# Notes on a Minibinder for a Bacillaceae Carboxypeptidase Domain

The target is the N-terminal domain of a peptidase S11 D-alanyl-D-alanine carboxypeptidase A from Bacillaceae.

Target sequence: MNAKAKQLNLSNETHFVNATGLPNAQQQESKMTAFDVATLAQHLLKTYPEVLDITKLTNYTLSYNGATKMTTNKMLDTSNDELYFQGIDGLKTGFTNEAGYCFTGTAKQGENRLLSVVMGTNEDTKRFIETKNIFIWM

Starting minibinder, the first reference: QYRPIRFRAADVLREYAAADPSDAEARALRVLRRFLPDVNKAGPDPQVVGLVWRETPNPADDELVLFVR

In silico complex, binder last:
């Protein structure tokens, strides 16, 4: 293998590792890659599938203080033709300055369960657009 | 538009079990290195969009798909 081919091989490897997740340099936040997030979420859904009864709701009321929380998952909004995805039922949004906009998505499609991780978008809605596009591809 | 890279879920889990549990980057790298020839087919400087875990009725058929442009 010539030096140029070896250098391209290492560059792609580094790019994929960085793009699948970034460890926090100070270790004050979770050090999780996209693979880690997907693995933990998959385990959560196998162990506690009833969490989806909550995450599929556009709003819910907390029993301990009566507060109503509105979902941050814009893919649940049936009136938003751009972002709505049939079968969407979770799971979790996130944002930090370091990671950007992140979304762990879940959807039921026939007999298949889909779980997605999109990290590092520079705009709020882009994490949902990217999720919808990759779910449609599946 | 996409150049998906498909992993069998069983292969990903096996590589995870073999990796250092204290090092998230090492775990991800171990998985990616196993499929590096397919990664290189995506071309130089691939942009990762996201990944999808697909569960099927037969767990042996479960897969992960890494989406790149």
């Amino acid at each position: 293998m010539n030096a140029k081919a070896k250098q391209l091989n290492l560059s792609n490897e580094t790019h994929f590792v960085n793009a699948t997740g970034l460890p926090n340099a100070q270790q004050q936040e979770s050090k999780m890659t996209a693979f880690d997030v997907a693995t933990l979420a998959q385990h959560l859904l196998k162990t506690y599938p009833e969490v989806l009864d909550i995450t599929k709701l556009t709003n819910y009321t907390l029993s301990y203080n009566g507060a109503t929380k509105m979902t941050t998952n814009k893919m649940l909004d049936t009136s938003n033709d751009e972002l709505y995805f049939q079968g969407i039922d979770g799971l979790k949004t996130g944002f930090t300055n370091e990671a950007g906009y992140c979304f762990t998505g879940t959807a039921k499609q026939g007999e298949n369960r889909l779980l997605s991780v999109v990290m590092g978008t520079n705009e709020d809605t882009k994490r949902f657009i990217e999720t919808k596009n990759i779910f449609i591809w599946m | 538009q996409y150049r998906p890279i498909r992993f069998r879920a069983a292969d990903v889990l096996r590589e995870y079990a073999a990796a250092d549990p204290s090092d998230a980057e090492a775990r991800a790298l171990r998985v990616l290195r196993r499929f590096l020839p397919d990664v290189n087919k995506a071309g130089p400087d691939p942009q990762v969009v996201g990944l999808v875990w697909r569960e099927t009725p037969n767990p042996a058929d479960d897969e992960l798909v890494l989406f790149v442009r």

The structures and the binding effects described here are all computed; plausible as they may be, none has been measured.

1. The first variant is P4→F + P46→Y + P57→K. In the reference, binder P4, on strand 1, rests against target W137, and P57, in a loop, lies against target E111. P46, in another loop, touches nothing on the target. The variant is predicted to be harmful, so the reference stays. F4 keeps W137, Y46 finds no partner, and K57 loses E111 despite its opposite charge. Elsewhere, binder V52 gives up target L114 and F135, and this loss of hydrophobic contact may be part of the reason. The three substitutions cannot be separated.

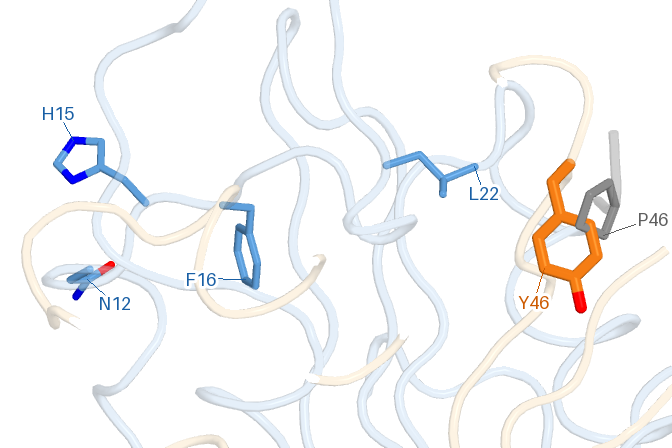
P46→Y in close-up, with the old side chain in gray, the new one in orange, and target residues N12, H15, F16 and L22 in blue. Throughout, dashed lines are the polar contacts of just the one model drawn; some don't hold up in repeat predictions, and the text doesn't count them.

2. Next comes Y16→F + R27→Y. Y16, on helix 1 of the binder, hydrogen-bonds to target D36, both to its side chain and to its backbone. R27, on helix 2, has no lasting contact. The variant ranks lower than the reference, which is kept. The binder shifts on the target, F16 no longer reaches D36, and Y27 gains nothing. Phenylalanine lacks tyrosine's hydroxyl and cannot make a side-chain hydrogen bond, which probably matters here, though R27→Y may contribute.

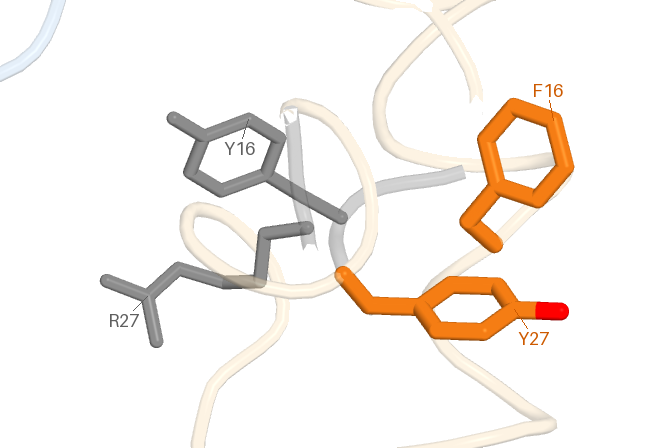
Y16→F and R27→Y, with the old binder laid onto the new pose; no target residue is close enough to be drawn.

3. P4→F returns, now paired with L36→H. P4 sits against target W137, while L36, on helix 2, makes a hydrophobic contact with target N9. This variant is much less likely to bind, by the model, and the reference is unchanged. F4 holds W137 and adds I134, but H36 reaches nothing. The binder also moves: Y2 leaves target N133 and I134, and V31 leaves target F35. A bulkier ring at position 4 may crowd its neighbors, but L36→H could equally be involved.

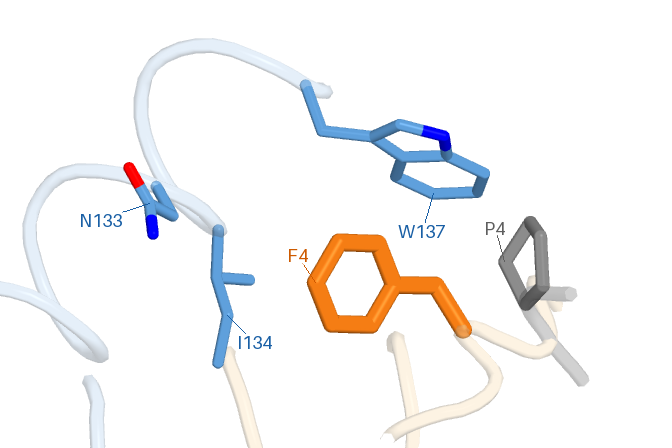
P4→F in close-up, with target residues N133, I134 and W137.

4. This variant is Y2→F + Y16→I. Y2, in the loop at the start of the binder, lies against target N133 and I134; Y16 makes the hydrogen bonds to target D36. The pair is predicted to be deleterious, and the reference holds. F2 keeps both its neighbors and adds W137. I16 swaps D36 for target F35, while binder V31 loses F35 and W53 loses A38. A likely reason is that isoleucine, being nonpolar, cannot replace the polar contact with D36.

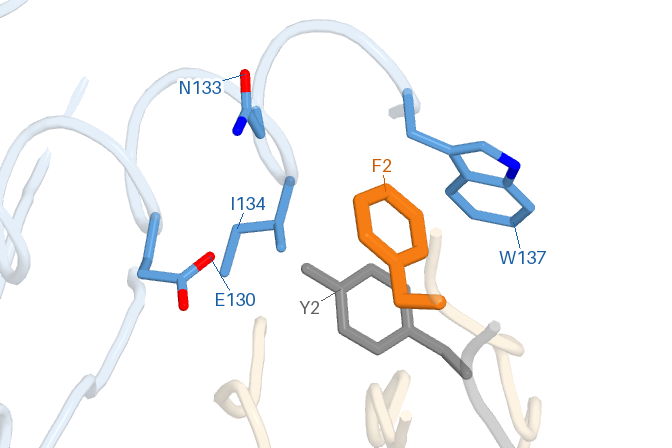
Y2→F in close-up, with target residues E130, N133, I134 and W137.

5. R27→F + V65→S touches two separate places. R27, on helix 2, has no lasting partner, and V65, on strand 3, makes a hydrophobic contact with target M138. The variant is expected to be a far weaker binder, so nothing is carried forward. The model does not settle on a trustworthy placement, so the new contacts cannot be read. Serine is smaller and more polar than valine and would suit M138 less well, but that is only a guess at the cause.

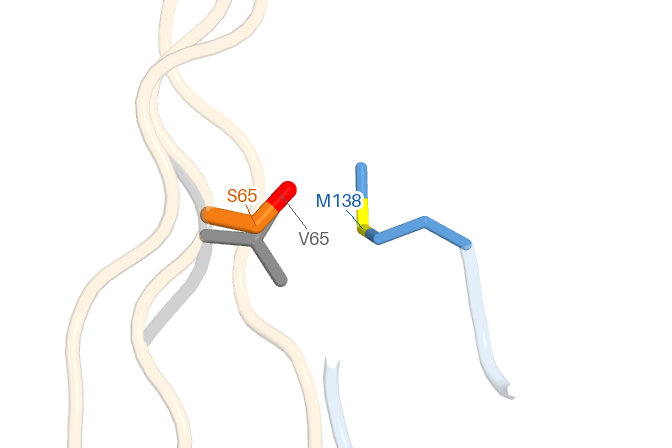
V65→S in close-up, with target residue M138.

6. Here the edits are L29→I + L51→P. L29, on helix 2, touches target E13. L51, in the middle of strand 2, covers target A34 and F35 and pairs backbone to backbone with V117. The reference ranks higher than this variant and remains in place. P51 is still modelled with all of its old contacts, and I29 moves to target M1 and A5. The pose shifts, however, and binder R6 loses W137 while V52 loses L114. Proline is rigid and generally poor in strands, which may explain the shift.

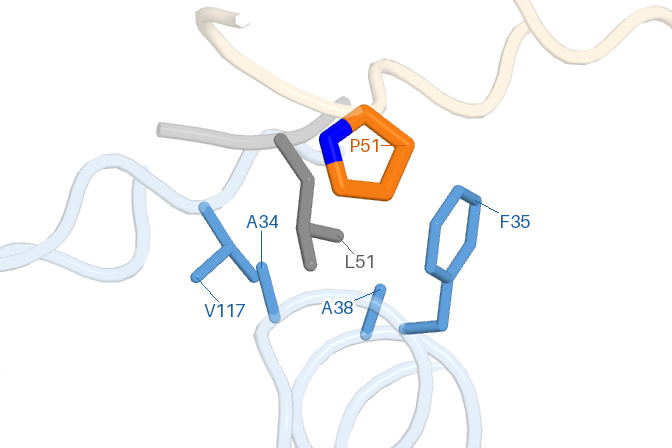
L51→P in close-up, with target residues A34, F35, A38 and V117.

7. The next variant, R33→Y + E55→R, changes two charged residues. R33, on helix 2, forms a salt bridge with target E13. E55, in the loop after strand 2, hydrogen-bonds to target Q42 and pairs through its backbone with R113. The prediction is again harmful, and the reference is retained. Y33 has no partner, and R55 loses Q42 while lying against R113. Losing one charge pair and placing arginine beside arginine are both plausible costs.

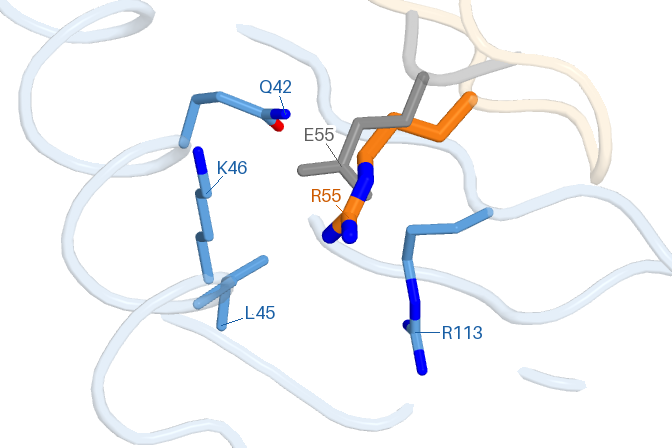
E55→R in close-up, with target residues Q42, L45, K46 and R113.

8. L29→N + V48→L + L51→Y changes three hydrophobic residues. L29 touches target E13, V48 on strand 2 touches nothing, and L51 covers A34 and F35 while pairing with V117. The variant is predicted to be neutral, and the reference is not replaced. Y51 keeps every contact L51 had, as a large, partly hydrophobic side chain might. N29 loses E13, and L48 gains nothing. Binder W53 lets go of target A38 and T39, while V49 gains a backbone pairing with M119, so gains and losses may offset.

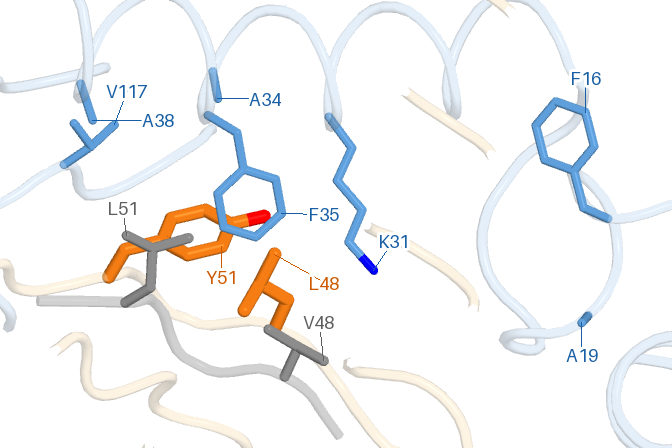
L51→Y and V48→L in close-up, with target residues F16, A19, K31, A34, F35, A38 and V117.

9. Y16→P + E55→D revisits two positions. Y16 hydrogen-bonds to target D36; E55 bonds to Q42 with its side chain and to R113 with its backbone. By the model, this variant is less likely to bind, and the reference stands. D55 preserves both of E55's contacts, but P16 makes none, and W53 loses target A38 and T39. Proline has no polar side chain to offer D36 and tends to disrupt helices, so it is the likelier culprit, though the pair was not split.

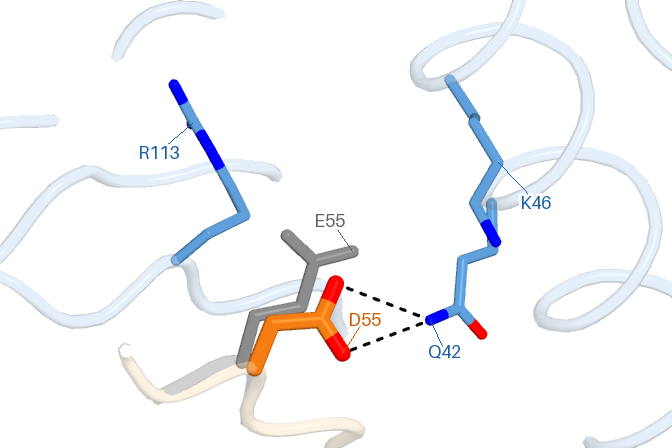
E55→D in close-up, with target residues Q42, K46 and R113.

10. Both substitutions in L32→E + L36→H replace a leucine on helix 2. L32 lies against target F35, and L36 against target N9. The variant is predicted to be beneficial, and it becomes the new reference, carrying E32 and H36. E32 now sits by target T33, and H36 touches nothing. Y2 gains a hydrogen bond to N133, and the binder's own F35 meets the target's F35. A polar side chain may suit T33 better than leucine would, but the gain belongs to the pair.

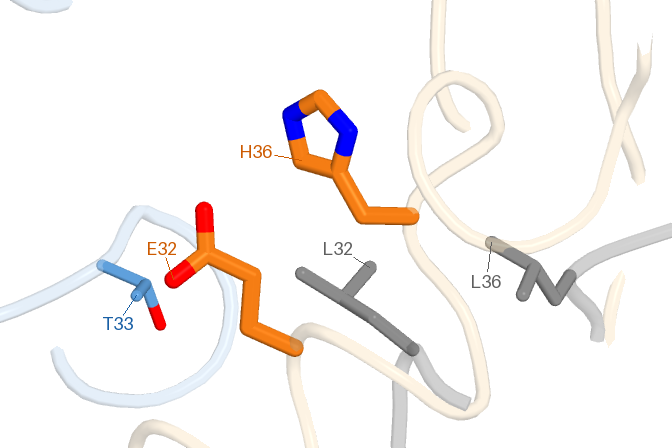
L32→E and L36→H, with the old binder laid onto the new pose and target residue T33 drawn.

11. From that reference, the variant is P4→A + H36→E + P46→A. P4 still rests against target W137, while H36 and P46 have no lasting contact. It ranks higher than its parent, so A4, E36 and A46 join E32 in the new reference. A4 keeps W137, E36 remains free, and A46 only grazes target Q7. Around target F35, binder L13 and W53 arrive while F7 leaves; Y2 loses N133. The added hydrophobic contact at F35 may help, but no single substitution can be credited.

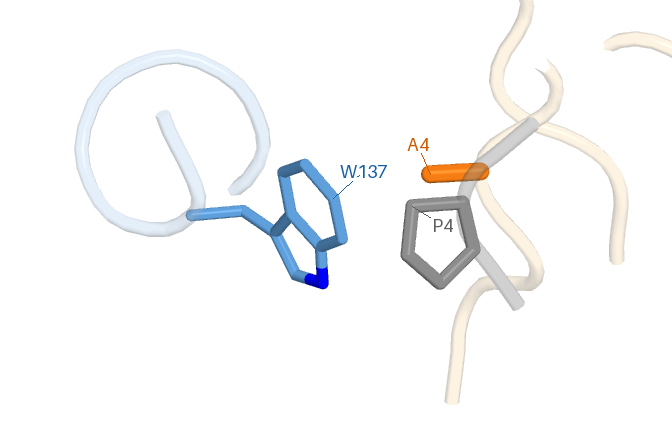
P4→A in close-up, with target residue W137.

12. D20→P + L29→A + D38→E alters three residues that lack lasting target contacts: D20 in the loop after helix 1, and L29 and D38 on helix 2. The predicted effect is negligible, and the reference is kept. None of the new residues finds a partner. W53 does lose target F35 and L115, a change that the ranking does not reflect. For residues facing away from the target, little effect is unsurprising.

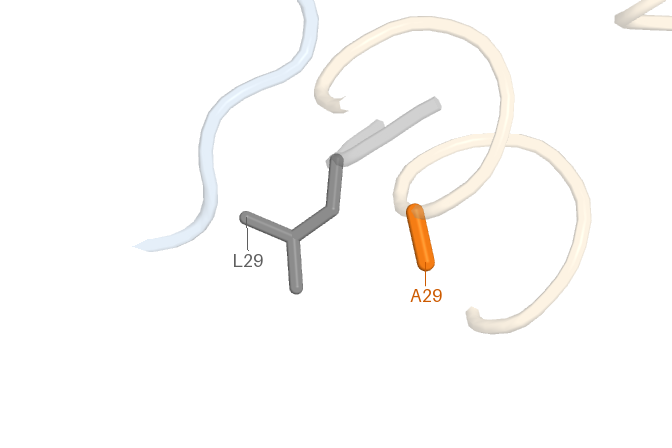
L29→A in close-up; no target residue is close enough to be drawn.

13. D20→P appears again, this time with A42→V, near the end of helix 2. Neither D20 nor A42 touches the target. The variant is predicted to be deleterious, leaving the reference as it was. P20 and V42 make no contacts either, but L13 and W53 lose target F35, L51 loses its side-chain contact with V117, and R69 comes near K126, a like charge. The lost hydrophobic contact fits the result, yet the contacts do not show how such distant edits cause it.

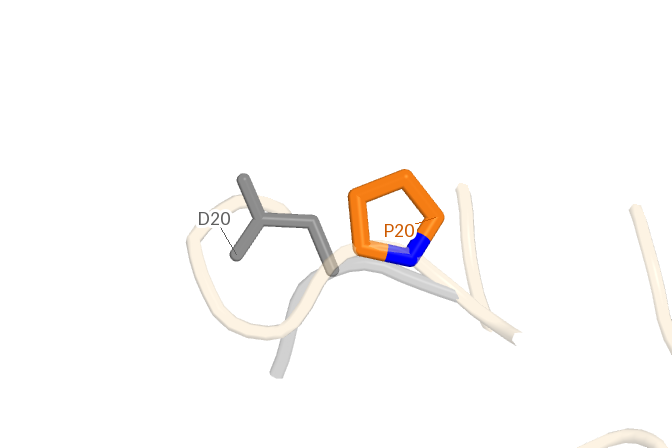
D20→P, with the old binder laid onto the new pose; no target residue is close enough to be drawn.

14. V31→M + N40→E changes two helix 2 residues that do touch the target. V31 lies against F35, and N40 hydrogen-bonds to K4. This variant is expected to be a much weaker binder, and the reference does not change. M31 still meets F35, but E40 has no contact with K4, even though the charges are opposite. W53 also loses F35 and L115. Methionine is longer and more flexible than valine and may fit less neatly, while the lost hydrogen bond is an equally plausible cause.

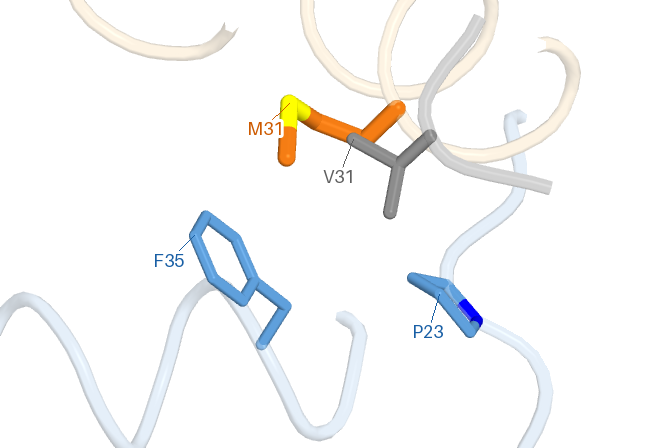
V31→M in close-up, with target residues P23 and F35.

15. D38→E + A42→V combines two substitutions seen earlier in other company. Both residues are on helix 2, away from the target. The variant is predicted to be harmless but no improvement, so the reference remains. E38 and V42 touch nothing, and the one listed loss is the hydrogen bond from E55 to target Q42. D38→E preserves the charge, which fits a small effect.

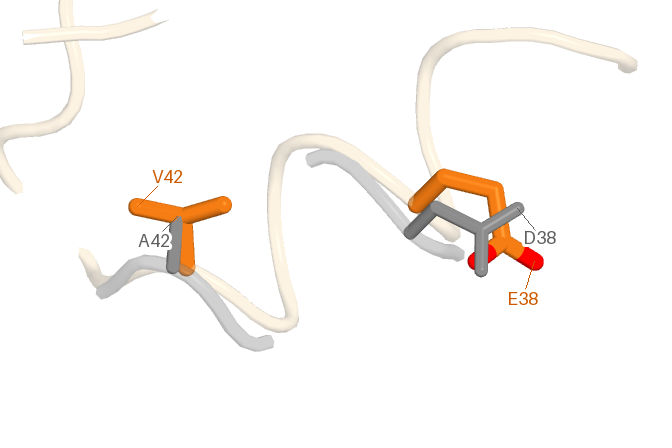
D38→E and A42→V in close-up; no target residue is close enough to be drawn.

16. The variant R27→K + Q47→Y + V52→M reaches into strand 2. R27 grazes target D36, Q47 grazes Q7, and V52 lies among L114, S116, I134, F135 and M138. It ranks far lower than the reference, which is retained. K27 gains a salt bridge with D36, and Y47 does no more than Q47 did, but M52 keeps only I134 and M138. The lost contacts around V52 probably outweigh the new charge pair, though the edits were not tested apart.

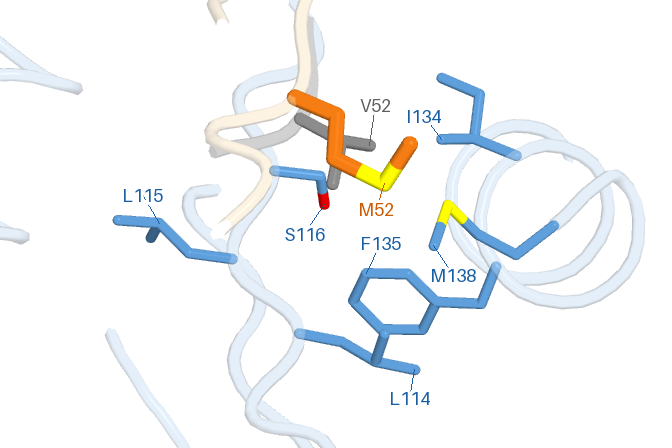
V52→M in close-up, with target residues L114, L115, S116, I134, F135 and M138.

The best design overall is the variant from paragraph 11, which differs from the start by P4→A, L32→E, L36→E and P46→A and is predicted to be a far stronger binder than the starting design.

Best design: QYRAIRFRAADVLREYAAADPSDAEARALRVERRFEPDVNKAGPDAQVVGLVWRETPNPADDELVLFVR

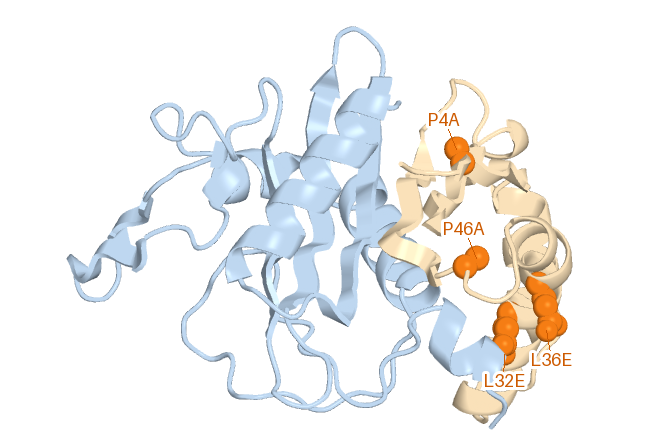
The whole complex, with the target in pale blue, the binder in pale orange, and the side chains that differ from the start shown as orange spheres.

What does this target want from a binder? The predictions favor a hydrophobic cluster around target F35, supplied by V12, L13, V31, L51 and W53. Position 51 seems to accept leucine or tyrosine; proline there is a risk. Strand 2 should keep its backbone pairing with V117, L115 and R113, and a compact hydrophobic residue such as V52 suits the patch formed by L114, I134, F135 and M138.

Position 16 calls for a tyrosine that can hydrogen-bond to D36: phenylalanine, isoleucine and proline all accompany worse predictions, though never alone. Glutamate at 55 is the safest choice beside Q42 and R113, since arginine and aspartate both came in weaker variants. N40, which bonds to K4, is also worth keeping.

Against W137, a small residue at position 4 looks preferable to phenylalanine. On helix 2, glutamate at 32 and 36 belongs to the best design, but its separate contributions are unknown. Positions 29 and 38 appear tolerant, while 20 and 42 gave mixed results depending on their partners.